# Tuning an antibody Fv against a PadR family regulator

The target is a PadR family transcriptional regulator from the Terrabacteria group.

Target sequence (residues cited without a prefix): MIDDQLKKGSTHTLILAVLETAPLHGYAIAREIESRSKDALKMNEGSLYPALRSLEREGFIVGTWETQESGPARRVYTLTESGHGELAEKRARWQSFSEAVNGVLGDPFPGGRNNVPQPA

Starting Fv (heavy chain H: and light chain L:, each numbered sequentially): VH: EVQLVESGGGLVQPGGSLRLSCAASGFTFKYATMNWVRQAPGKGLEWVGEIEKKLLGYTTHYAESVKGRFTISRDDSKNSLYLQMNSLKTEDTAVYYCARLVKYPPRRSGSPLNKAPWGQGTTVTVSS VL: DIVMTQTPLSLSVTPGQPASISCKSSQSLLRSNGRTALNWVLQKPGQSPQRLIYEVSNRDSGVPDRFSGSGSGTDFTLKISRVEAEDVGVYYCMQNLEYATFGQGTKLEIK

Backbone model:
Amino acid sequence: MIDDQLKKGSTHTLILAVLETAPLHGYAIAREIESRSKDALKMNEGSLYPALRSLEREGFIVGTWETQESGPARRVYTLTESGHGELAEKRARWQSFSEAVNGVLGDPFPGGRNNVPQPA
Amino acid sequence: EVQLVESGGGLVQPGGSLRLSCAASGFTFKYATMNWVRQAPGKGLEWVGEIEKKLLGYTTHYAESVKGRFTISRDDSKNSLYLQMNSLKTEDTAVYYCARLVKYPPRRSGSPLNKAPWGQGTTVTVSS
Amino acid sequence: DIVMTQTPLSLSVTPGQPASISCKSSQSLLRSNGRTALNWVLQKPGQSPQRLIYEVSNRDSGVPDRFSGSGSGTDFTLKISRVEAEDVGVYYCMQNLEYATFGQGTKLEIK
């Protein structure tokens, strides 16, 4: 079970990452997050939709209505140009943060890093 | 620095063809929607068309005045935008600009991703 | 196509005096995200066009604060509080809700 605080802090990044490869409607975004996380991260509508609105207001994603042969039109989201840049920044911040935390917690991987100098 | 440089303009007879190129640098070209805009002598700016990024299937849109005669393409590996102009008319005489007309700027200003460059233009003259 | 209509098409202004340009669109430029797809583009004599203002009122980097944009929906205004010699050129409003269209342009000259 993933702590809600950790999940809350990464919701925007997860949405941006999923949209990097294809435009998706909201349900598909949630499914892709669950699939890539092997069901460790579940997105309910109460957290997903506000995050989508926030990202769209910031200019990082855009939603468009697509009509379908059957069923209601659905809002399909895609990354904007600035959305690609924001994702790159969020990835860099996450990498820096996770490296810092792992430095304090010790070696997170079996086998260690015997040949890699550790920071003082 | 962000830069767009057009080339390929020249003199051509009505009914002829010409291919324009635009070289981009200083921004992530593959993420940008790219546009052609033209300006006839002594006239205002007229949008010609756009091509969307690969993520959106390279979909193109054209002004009615050029539809069926002009084709926009891009090569992301060369950071290049192209305009193939066929069945040229004297009314197509203009300076042709490539431009990034940012649709979805970030809310915060000052981002390099909110640069909206225009090239210097390349002149196309269609005359018999 | 969304039609953009500018008034006036020509302005002659004494240096130091204000200038105002109106732009009207044939339909609303408001996006579903609450932002408005209206831009102002300046073409100085002998130069390429350059974006001056995006999303109604946001000045591009390097644009003096004597330039201000306002408006909503279908009605927009560009104001120059005190015109300077370097401000001469043709001002275009441009919408890019889906794809771009331009107003006819307003030529600004120094009297």

All structures and outcomes here are computed predictions about the interface, not measurements.

## H:Leu55Lys/H:Tyr104His

Is H:Leu55Lys/H:Tyr104His a stronger or weaker candidate than the starting design? Far weaker, by prediction. Originally, H:Leu55 in CDR-H2 rests against Thr21 and Ala22, and H:Tyr104 in CDR-H3 covers Val62 and Thr80. The variant has no reliable placement. A charge and a smaller polar ring may suit these patches poorly, though either change could be responsible.

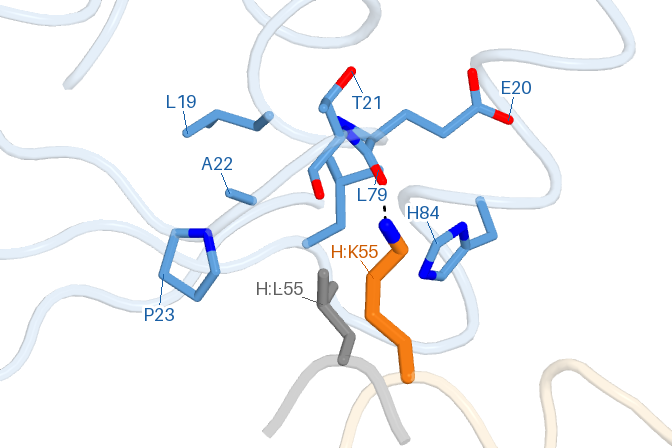
H:Leu55Lys near Thr21 and Ala22, with the old side chain gray, the new one orange and target residues blue. Throughout, dashed lines are the polar contacts of just the one model drawn; a bond that most other predictions lack is treated as absent in the text.

## H:Thr28Val/H:Pro106Leu

Would H:Thr28Val/H:Pro106Leu disrupt binding? Yes, predicted binding weakens. Position H:28 in CDR-H1 makes no lasting contact either way. In CDR-H3, H:Leu106 keeps proline's contact with Ser82 and adds Phe60, but neighboring H:Arg107 loses its backbone hydrogen bond to Glu58. Proline's rigidity may help shape this loop.

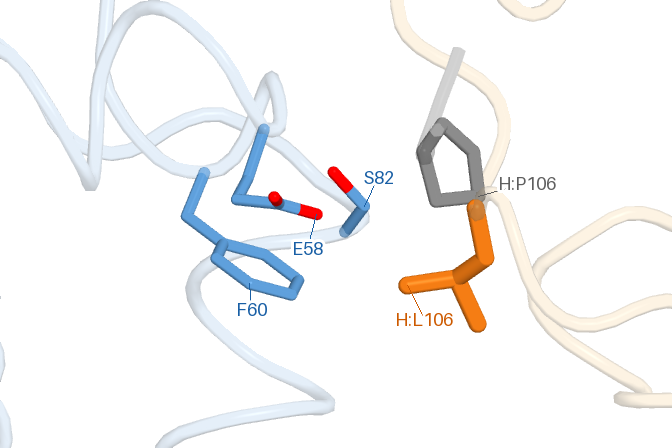
H:Pro106Leu beside Glu58, Phe60 and Ser82.

## H:Ser111Arg

Does H:Ser111Arg leave binding better or worse? Better, by prediction, and the variant becomes the current lead. Serine at this CDR-H3 position has no steady partner, whereas arginine forms salt bridges with Glu86 and Glu89. Its length and positive charge appear well matched to this acidic stretch of helix.

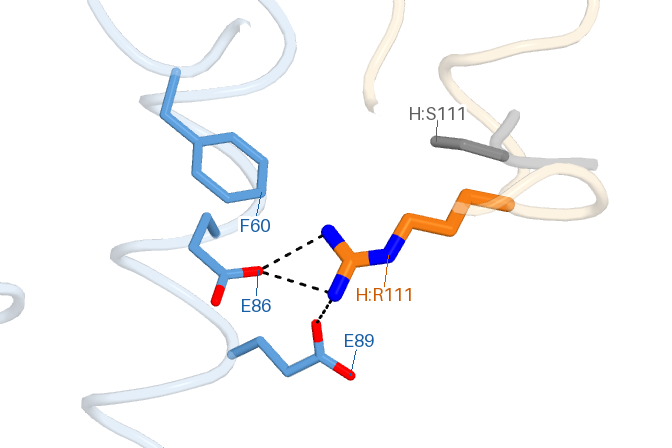
H:Ser111Arg with Phe60, Glu86 and Glu89.

## H:Tyr31Leu/H:Leu55Trp

What is the verdict on H:Tyr31Leu/H:Leu55Trp: tighter, looser or the same? Much looser, as modelled. In the current lead, H:Tyr31 of CDR-H1 leans on His84, and H:Leu55 nestles among Thr21, Ala22, Pro23 and Thr78. No dependable complex emerges for the variant. Tryptophan may be too bulky, or the tyrosine ring may be missed.

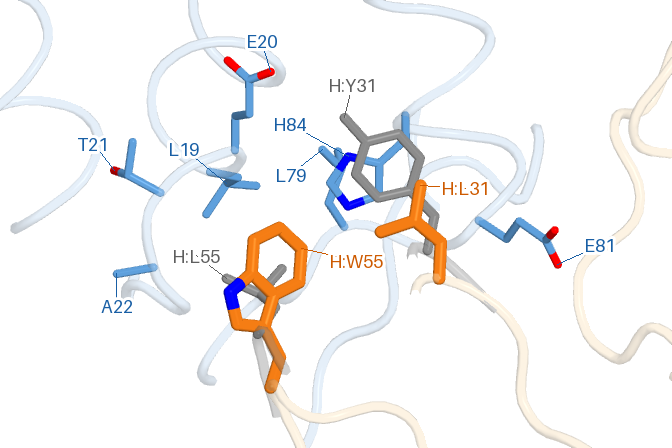
H:Tyr31Leu/H:Leu55Trp near Thr21, Ala22 and His84.

## H:Phe27Arg/H:Arg107Glu

How does H:Phe27Arg/H:Arg107Glu rate as a modification? Very harmful, the prediction suggests. H:Phe27 in CDR-H1 only grazes Glu81, while H:Arg107 contacts Glu58 and sits near the like-charged Arg57. Glutamate might ease that repulsion only to be repelled by Glu58, but the variant's placement is too uncertain to tell.

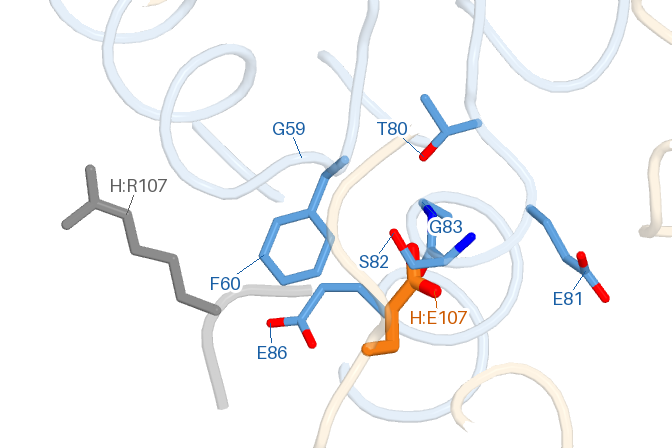
H:Arg107Glu laid onto the earlier design's pose, near Gly59, Phe60 and Ser82.

## H:Arg100Thr/L:Ser32Thr

Suppose someone swaps in H:Arg100Thr/L:Ser32Thr: is that an upgrade? No, a large predicted downgrade. H:Arg100 in CDR-H3 forms a salt bridge with Glu81, and L:Ser32 in CDR-L1 hydrogen-bonds to Arg75. The variant does not dock convincingly. Threonine preserves serine's hydroxyl but not arginine's reach, making H:100 the likelier, though unproven, cause.

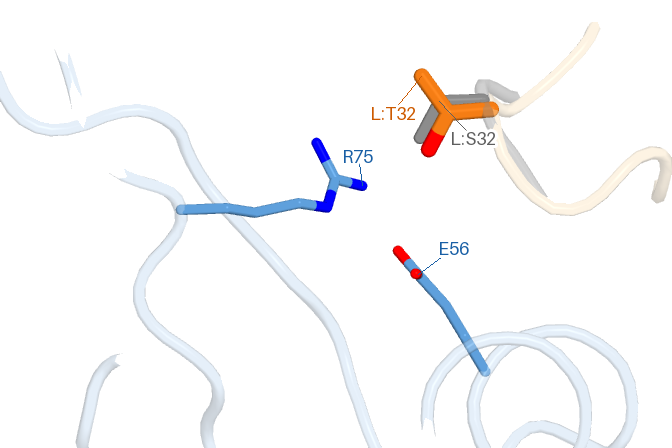
L:Ser32Thr laid onto the earlier design's pose, beside Glu56 and Arg75.

## H:Tyr104Trp

Does H:Tyr104Trp make a stronger or weaker candidate? Weaker, it seems from the prediction. Tryptophan retains the contacts with Val62 and Thr80 and the backbone hydrogen bond to Ser82, but H:Arg111 loses its bridge to Glu86. The larger ring may nudge the rest of CDR-H3.

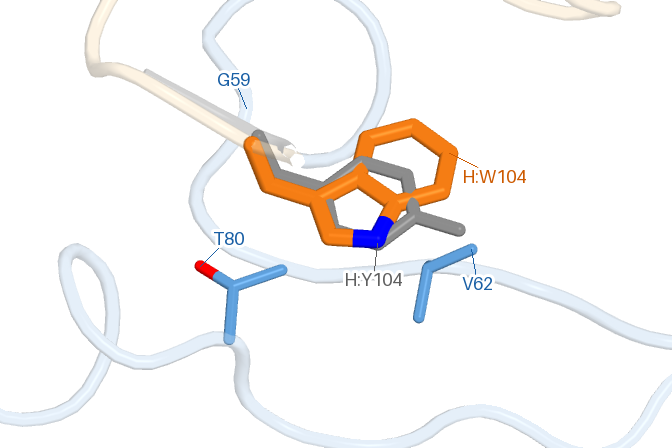
H:Tyr104Trp with Gly59, Val62 and Thr80.

## H:Val102Ile

Would H:Val102Ile disrupt binding? No, predicted binding looks undisturbed, and the current lead stays. Either side chain at this CDR-H3 position merely brushes Glu81, so an extra carbon probably has little to offer. H:Leu113 loses contact with Ser82 at no evident cost.

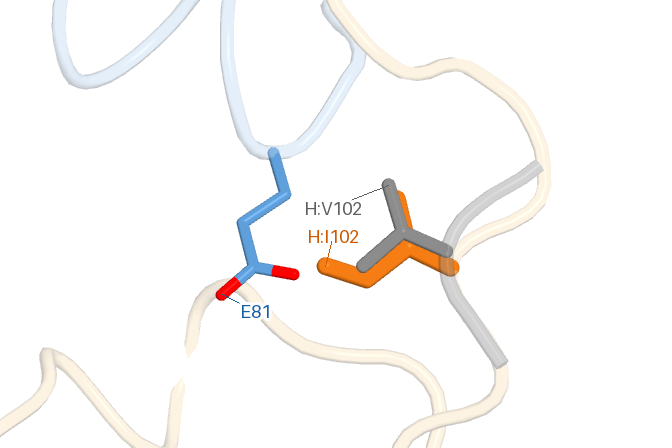
H:Val102Ile beside Glu81.

## H:Tyr104Arg

Is binding better or worse with H:Tyr104Arg? Far worse, as computed. Tyrosine lies across Val62 and Thr80, whereas the arginine variant settles into no trustworthy arrangement. A flexible, charged side chain probably replaces a flat ring poorly on this uncharged patch.

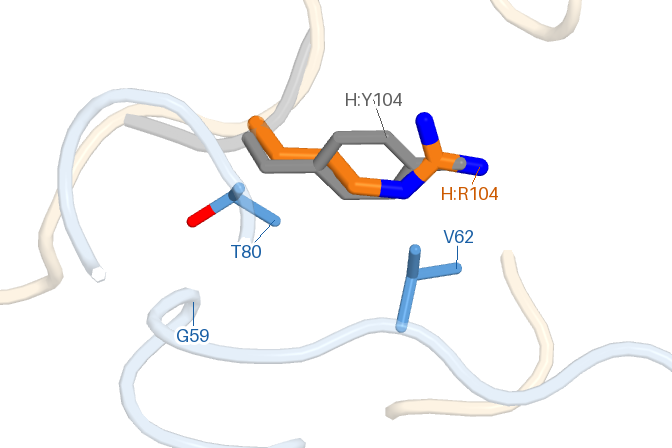
H:Tyr104Arg near Gly59, Val62 and Thr80.

## H:Phe27Thr/H:Arg100Glu

Is binding tighter, looser or the same with H:Phe27Thr/H:Arg100Glu? Much looser, by prediction. H:Phe27 only skims Glu81, but H:Arg100 pairs with its charge, so glutamate there would plausibly be repelled. Removing phenylalanine could also unsettle CDR-H1. With no reliable complex, both remain inferences.

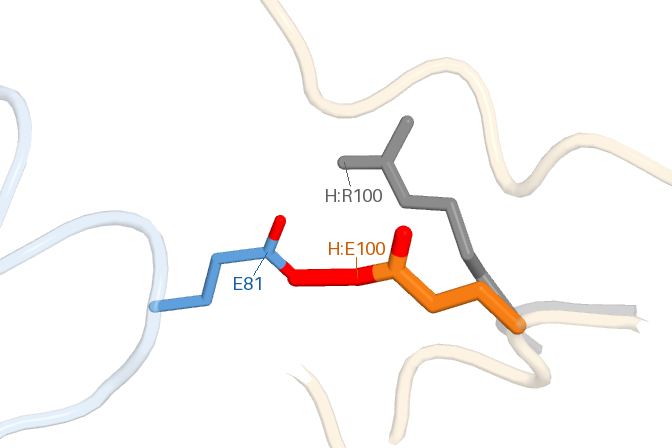
H:Arg100Glu with Glu81.

## H:Leu56Tyr/H:Arg111Lys

How should H:Leu56Tyr/H:Arg111Lys be rated? Most likely very harmful, going by the prediction. H:Leu56 in CDR-H2 sits against Thr78, and H:Arg111 bridges Glu86 and Glu89. The variant's position is unresolved. Lysine keeps the charge but lacks arginine's broad hydrogen-bonding tip, and tyrosine may crowd the strand at Thr78.

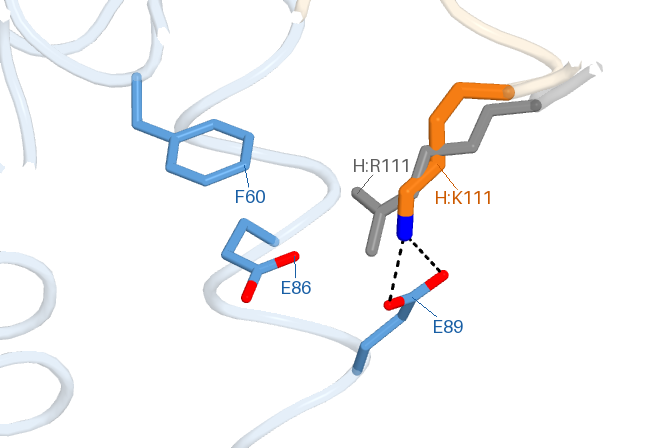
H:Arg111Lys near Phe60, Glu86 and Glu89.

## H:Lys53Tyr/H:Leu113Asp

Would swapping in H:Lys53Tyr/H:Leu113Asp be an upgrade? No, the prediction is more of a wash, and the current lead stays. In CDR-H2, H:Tyr53 keeps lysine's hydrogen bond to the Leu79 backbone but trades the bond to His84 for contact with Glu81. In CDR-H3, H:Asp113 still touches Ser82 but lets go of Glu81. Elsewhere, H:Arg108 gains a salt bridge with Glu89. Gains and losses may cancel.

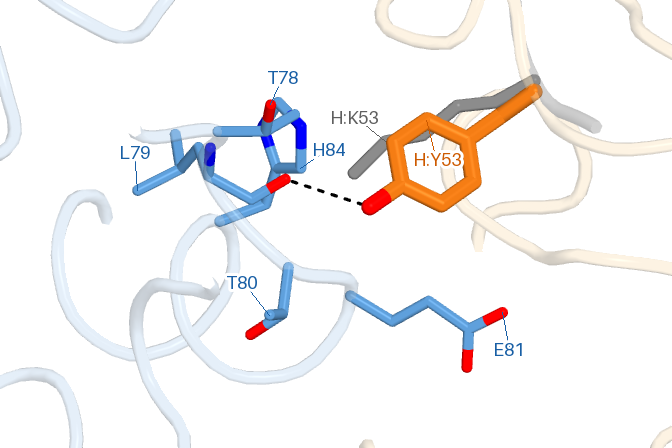
H:Lys53Tyr among Leu79, Glu81 and His84.

## H:Lys53Tyr/L:Ser32Glu

Is H:Lys53Tyr/L:Ser32Glu a stronger or weaker candidate? Stronger, as modelled, and both changes enter the current lead. L:Glu32 turns serine's hydrogen bond with Arg75 into a salt bridge. H:Tyr53 again holds the Leu79 backbone and gives up His84, while H:Tyr31 gains contact with Glu81. The new charge pair is a plausible explanation, although neither change is tested alone.

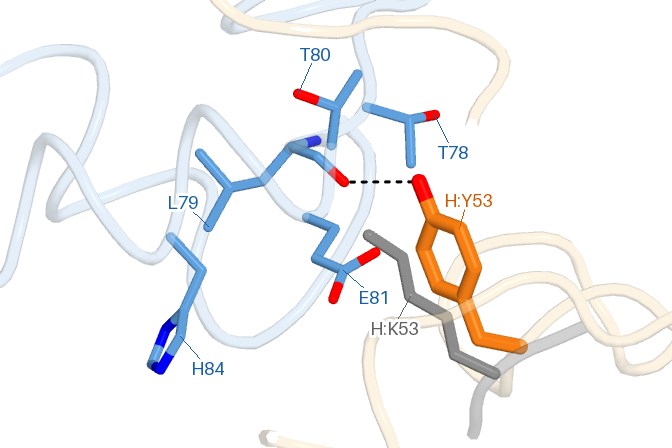
H:Lys53Tyr with Thr78, Leu79, Glu81 and His84.

## H:Arg100His/H:Arg107Gly

Would H:Arg100His/H:Arg107Gly disrupt binding? No, it enhances predicted binding and becomes the current lead. H:His100 engages Glu81 through a hydrogen bond in place of the salt bridge. H:Gly107 exchanges arginine's packing and salt bridge with Glu58 for a hydrogen bond between backbones, and removes the positive charge near Arg57. Relief of that repulsion may outweigh the lost bridges, but the two changes cannot be separated.

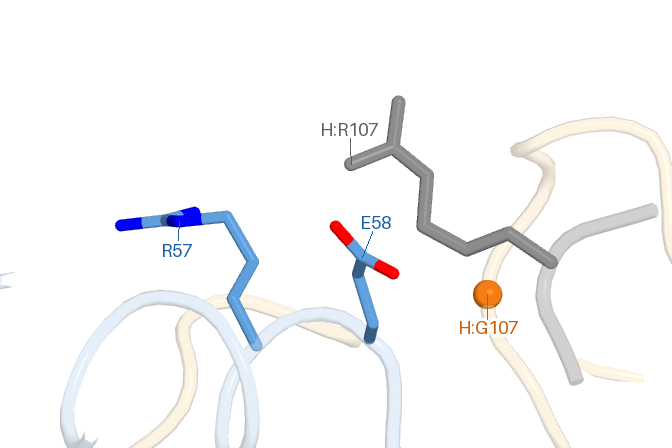
H:Arg107Gly beside Arg57 and Glu58.

## H:Tyr31Ser

Does H:Tyr31Ser bind better or worse than the current lead? Worse, by prediction. Tyrosine spans Leu79, Glu81 and His84, while serine reaches only Glu81. Both carry a hydroxyl, so the ring's size and reach are probably what matter.

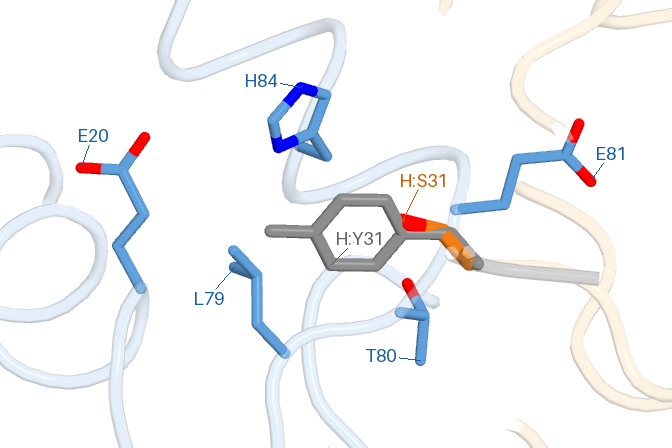
H:Tyr31Ser near Leu79, Glu81 and His84.

## H:Tyr53Lys/H:Arg111Ser

What is the verdict on H:Tyr53Lys/H:Arg111Ser: tighter, looser or the same? Much looser, as computed. Both changes restore starting residues. H:Lys53 keeps the Leu79 bond and regains His84, but H:Ser111 forfeits the bridges to Glu86 and Glu89. That loss probably contributes, since arginine helps when introduced alone. H:Tyr31 also slips off Leu79, and H:Leu55 off Thr78.

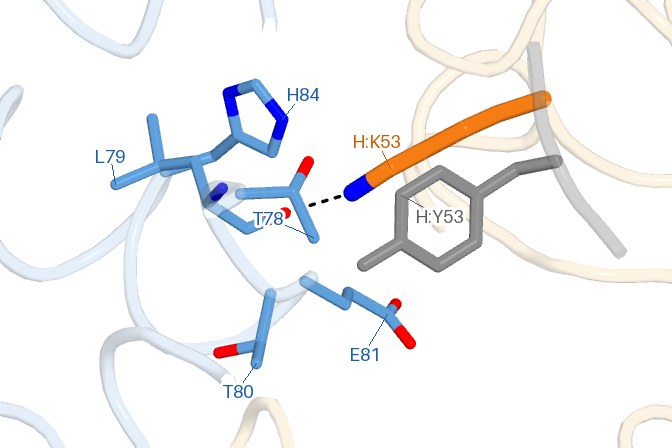
H:Tyr53Lys with Thr78, Leu79 and His84.

## H:His100Tyr/L:Glu32Gln

How does H:His100Tyr/L:Glu32Gln rate? Very harmful to predicted binding. H:Tyr100 loses histidine's bond to Glu81 and finds no steady partner. Neutral L:Gln32 cannot form the Arg75 salt bridge and only grazes Gly63, Trp65 and Arg75. The binder shifts on the target, perhaps because both polar anchors go at once.

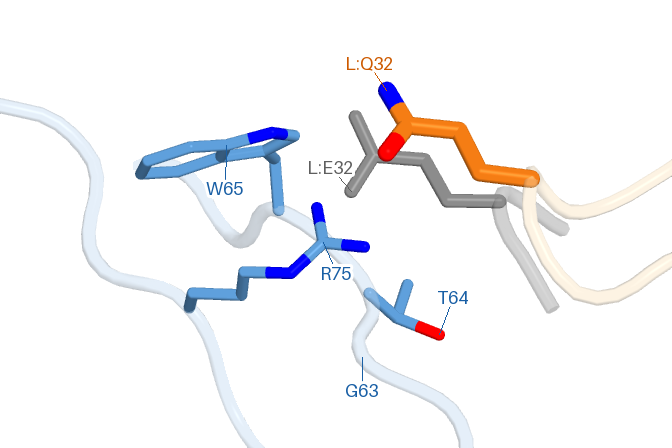
L:Glu32Gln near Gly63, Trp65 and Arg75, with the old binder laid onto the new pose.

## What the target wants

The best design carries H:Lys53Tyr/H:Arg100His/H:Arg107Gly/H:Ser111Arg/L:Ser32Glu and is predicted to bind far better than the starting Fv.

Final sequence: VH: EVQLVESGGGLVQPGGSLRLSCAASGFTFKYATMNWVRQAPGKGLEWVGEIEYKLLGYTTHYAESVKGRFTISRDDSKNSLYLQMNSLKTEDTAVYYCAHLVKYPPGRSGRPLNKAPWGQGTTVTVSS VL: DIVMTQTPLSLSVTPGQPASISCKSSQSLLRENGRTALNWVLQKPGQSPQRLIYEVSNRDSGVPDRFSGSGSGTDFTLKISRVEAEDVGVYYCMQNLEYATFGQGTKLEIK

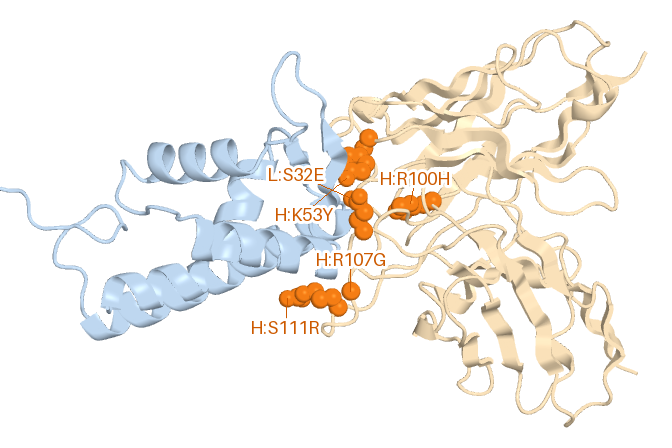
The final complex, with the target pale blue, the binder pale orange and side chains that differ from the start as orange spheres.

The predictions favor well-placed complementary charges. The clearest case is arginine at H:111, facing Glu86 and Glu89. Paired changes also support glutamate at L:32 for Arg75, histidine at H:100 as a hydrogen-bond partner for Glu81, glycine at H:107 beside Arg57 and Glu58, and tyrosine at H:53 for the Leu79 backbone.

For packing, they favor tyrosine at H:31 across Leu79, Glu81 and His84, and at H:104 over Val62 and Thr80. With less direct evidence, they favor keeping leucines at H:55 and H:56 around Thr21, Ala22 and Thr78, and proline at H:106 against Ser82.

They disfavor shrinking H:31 to serine or placing tryptophan or arginine at H:104. Acids at H:100 or H:107, extra bulk at H:55 or H:56, and lysine at H:55 or H:111 also look risky, although each appears only alongside another change.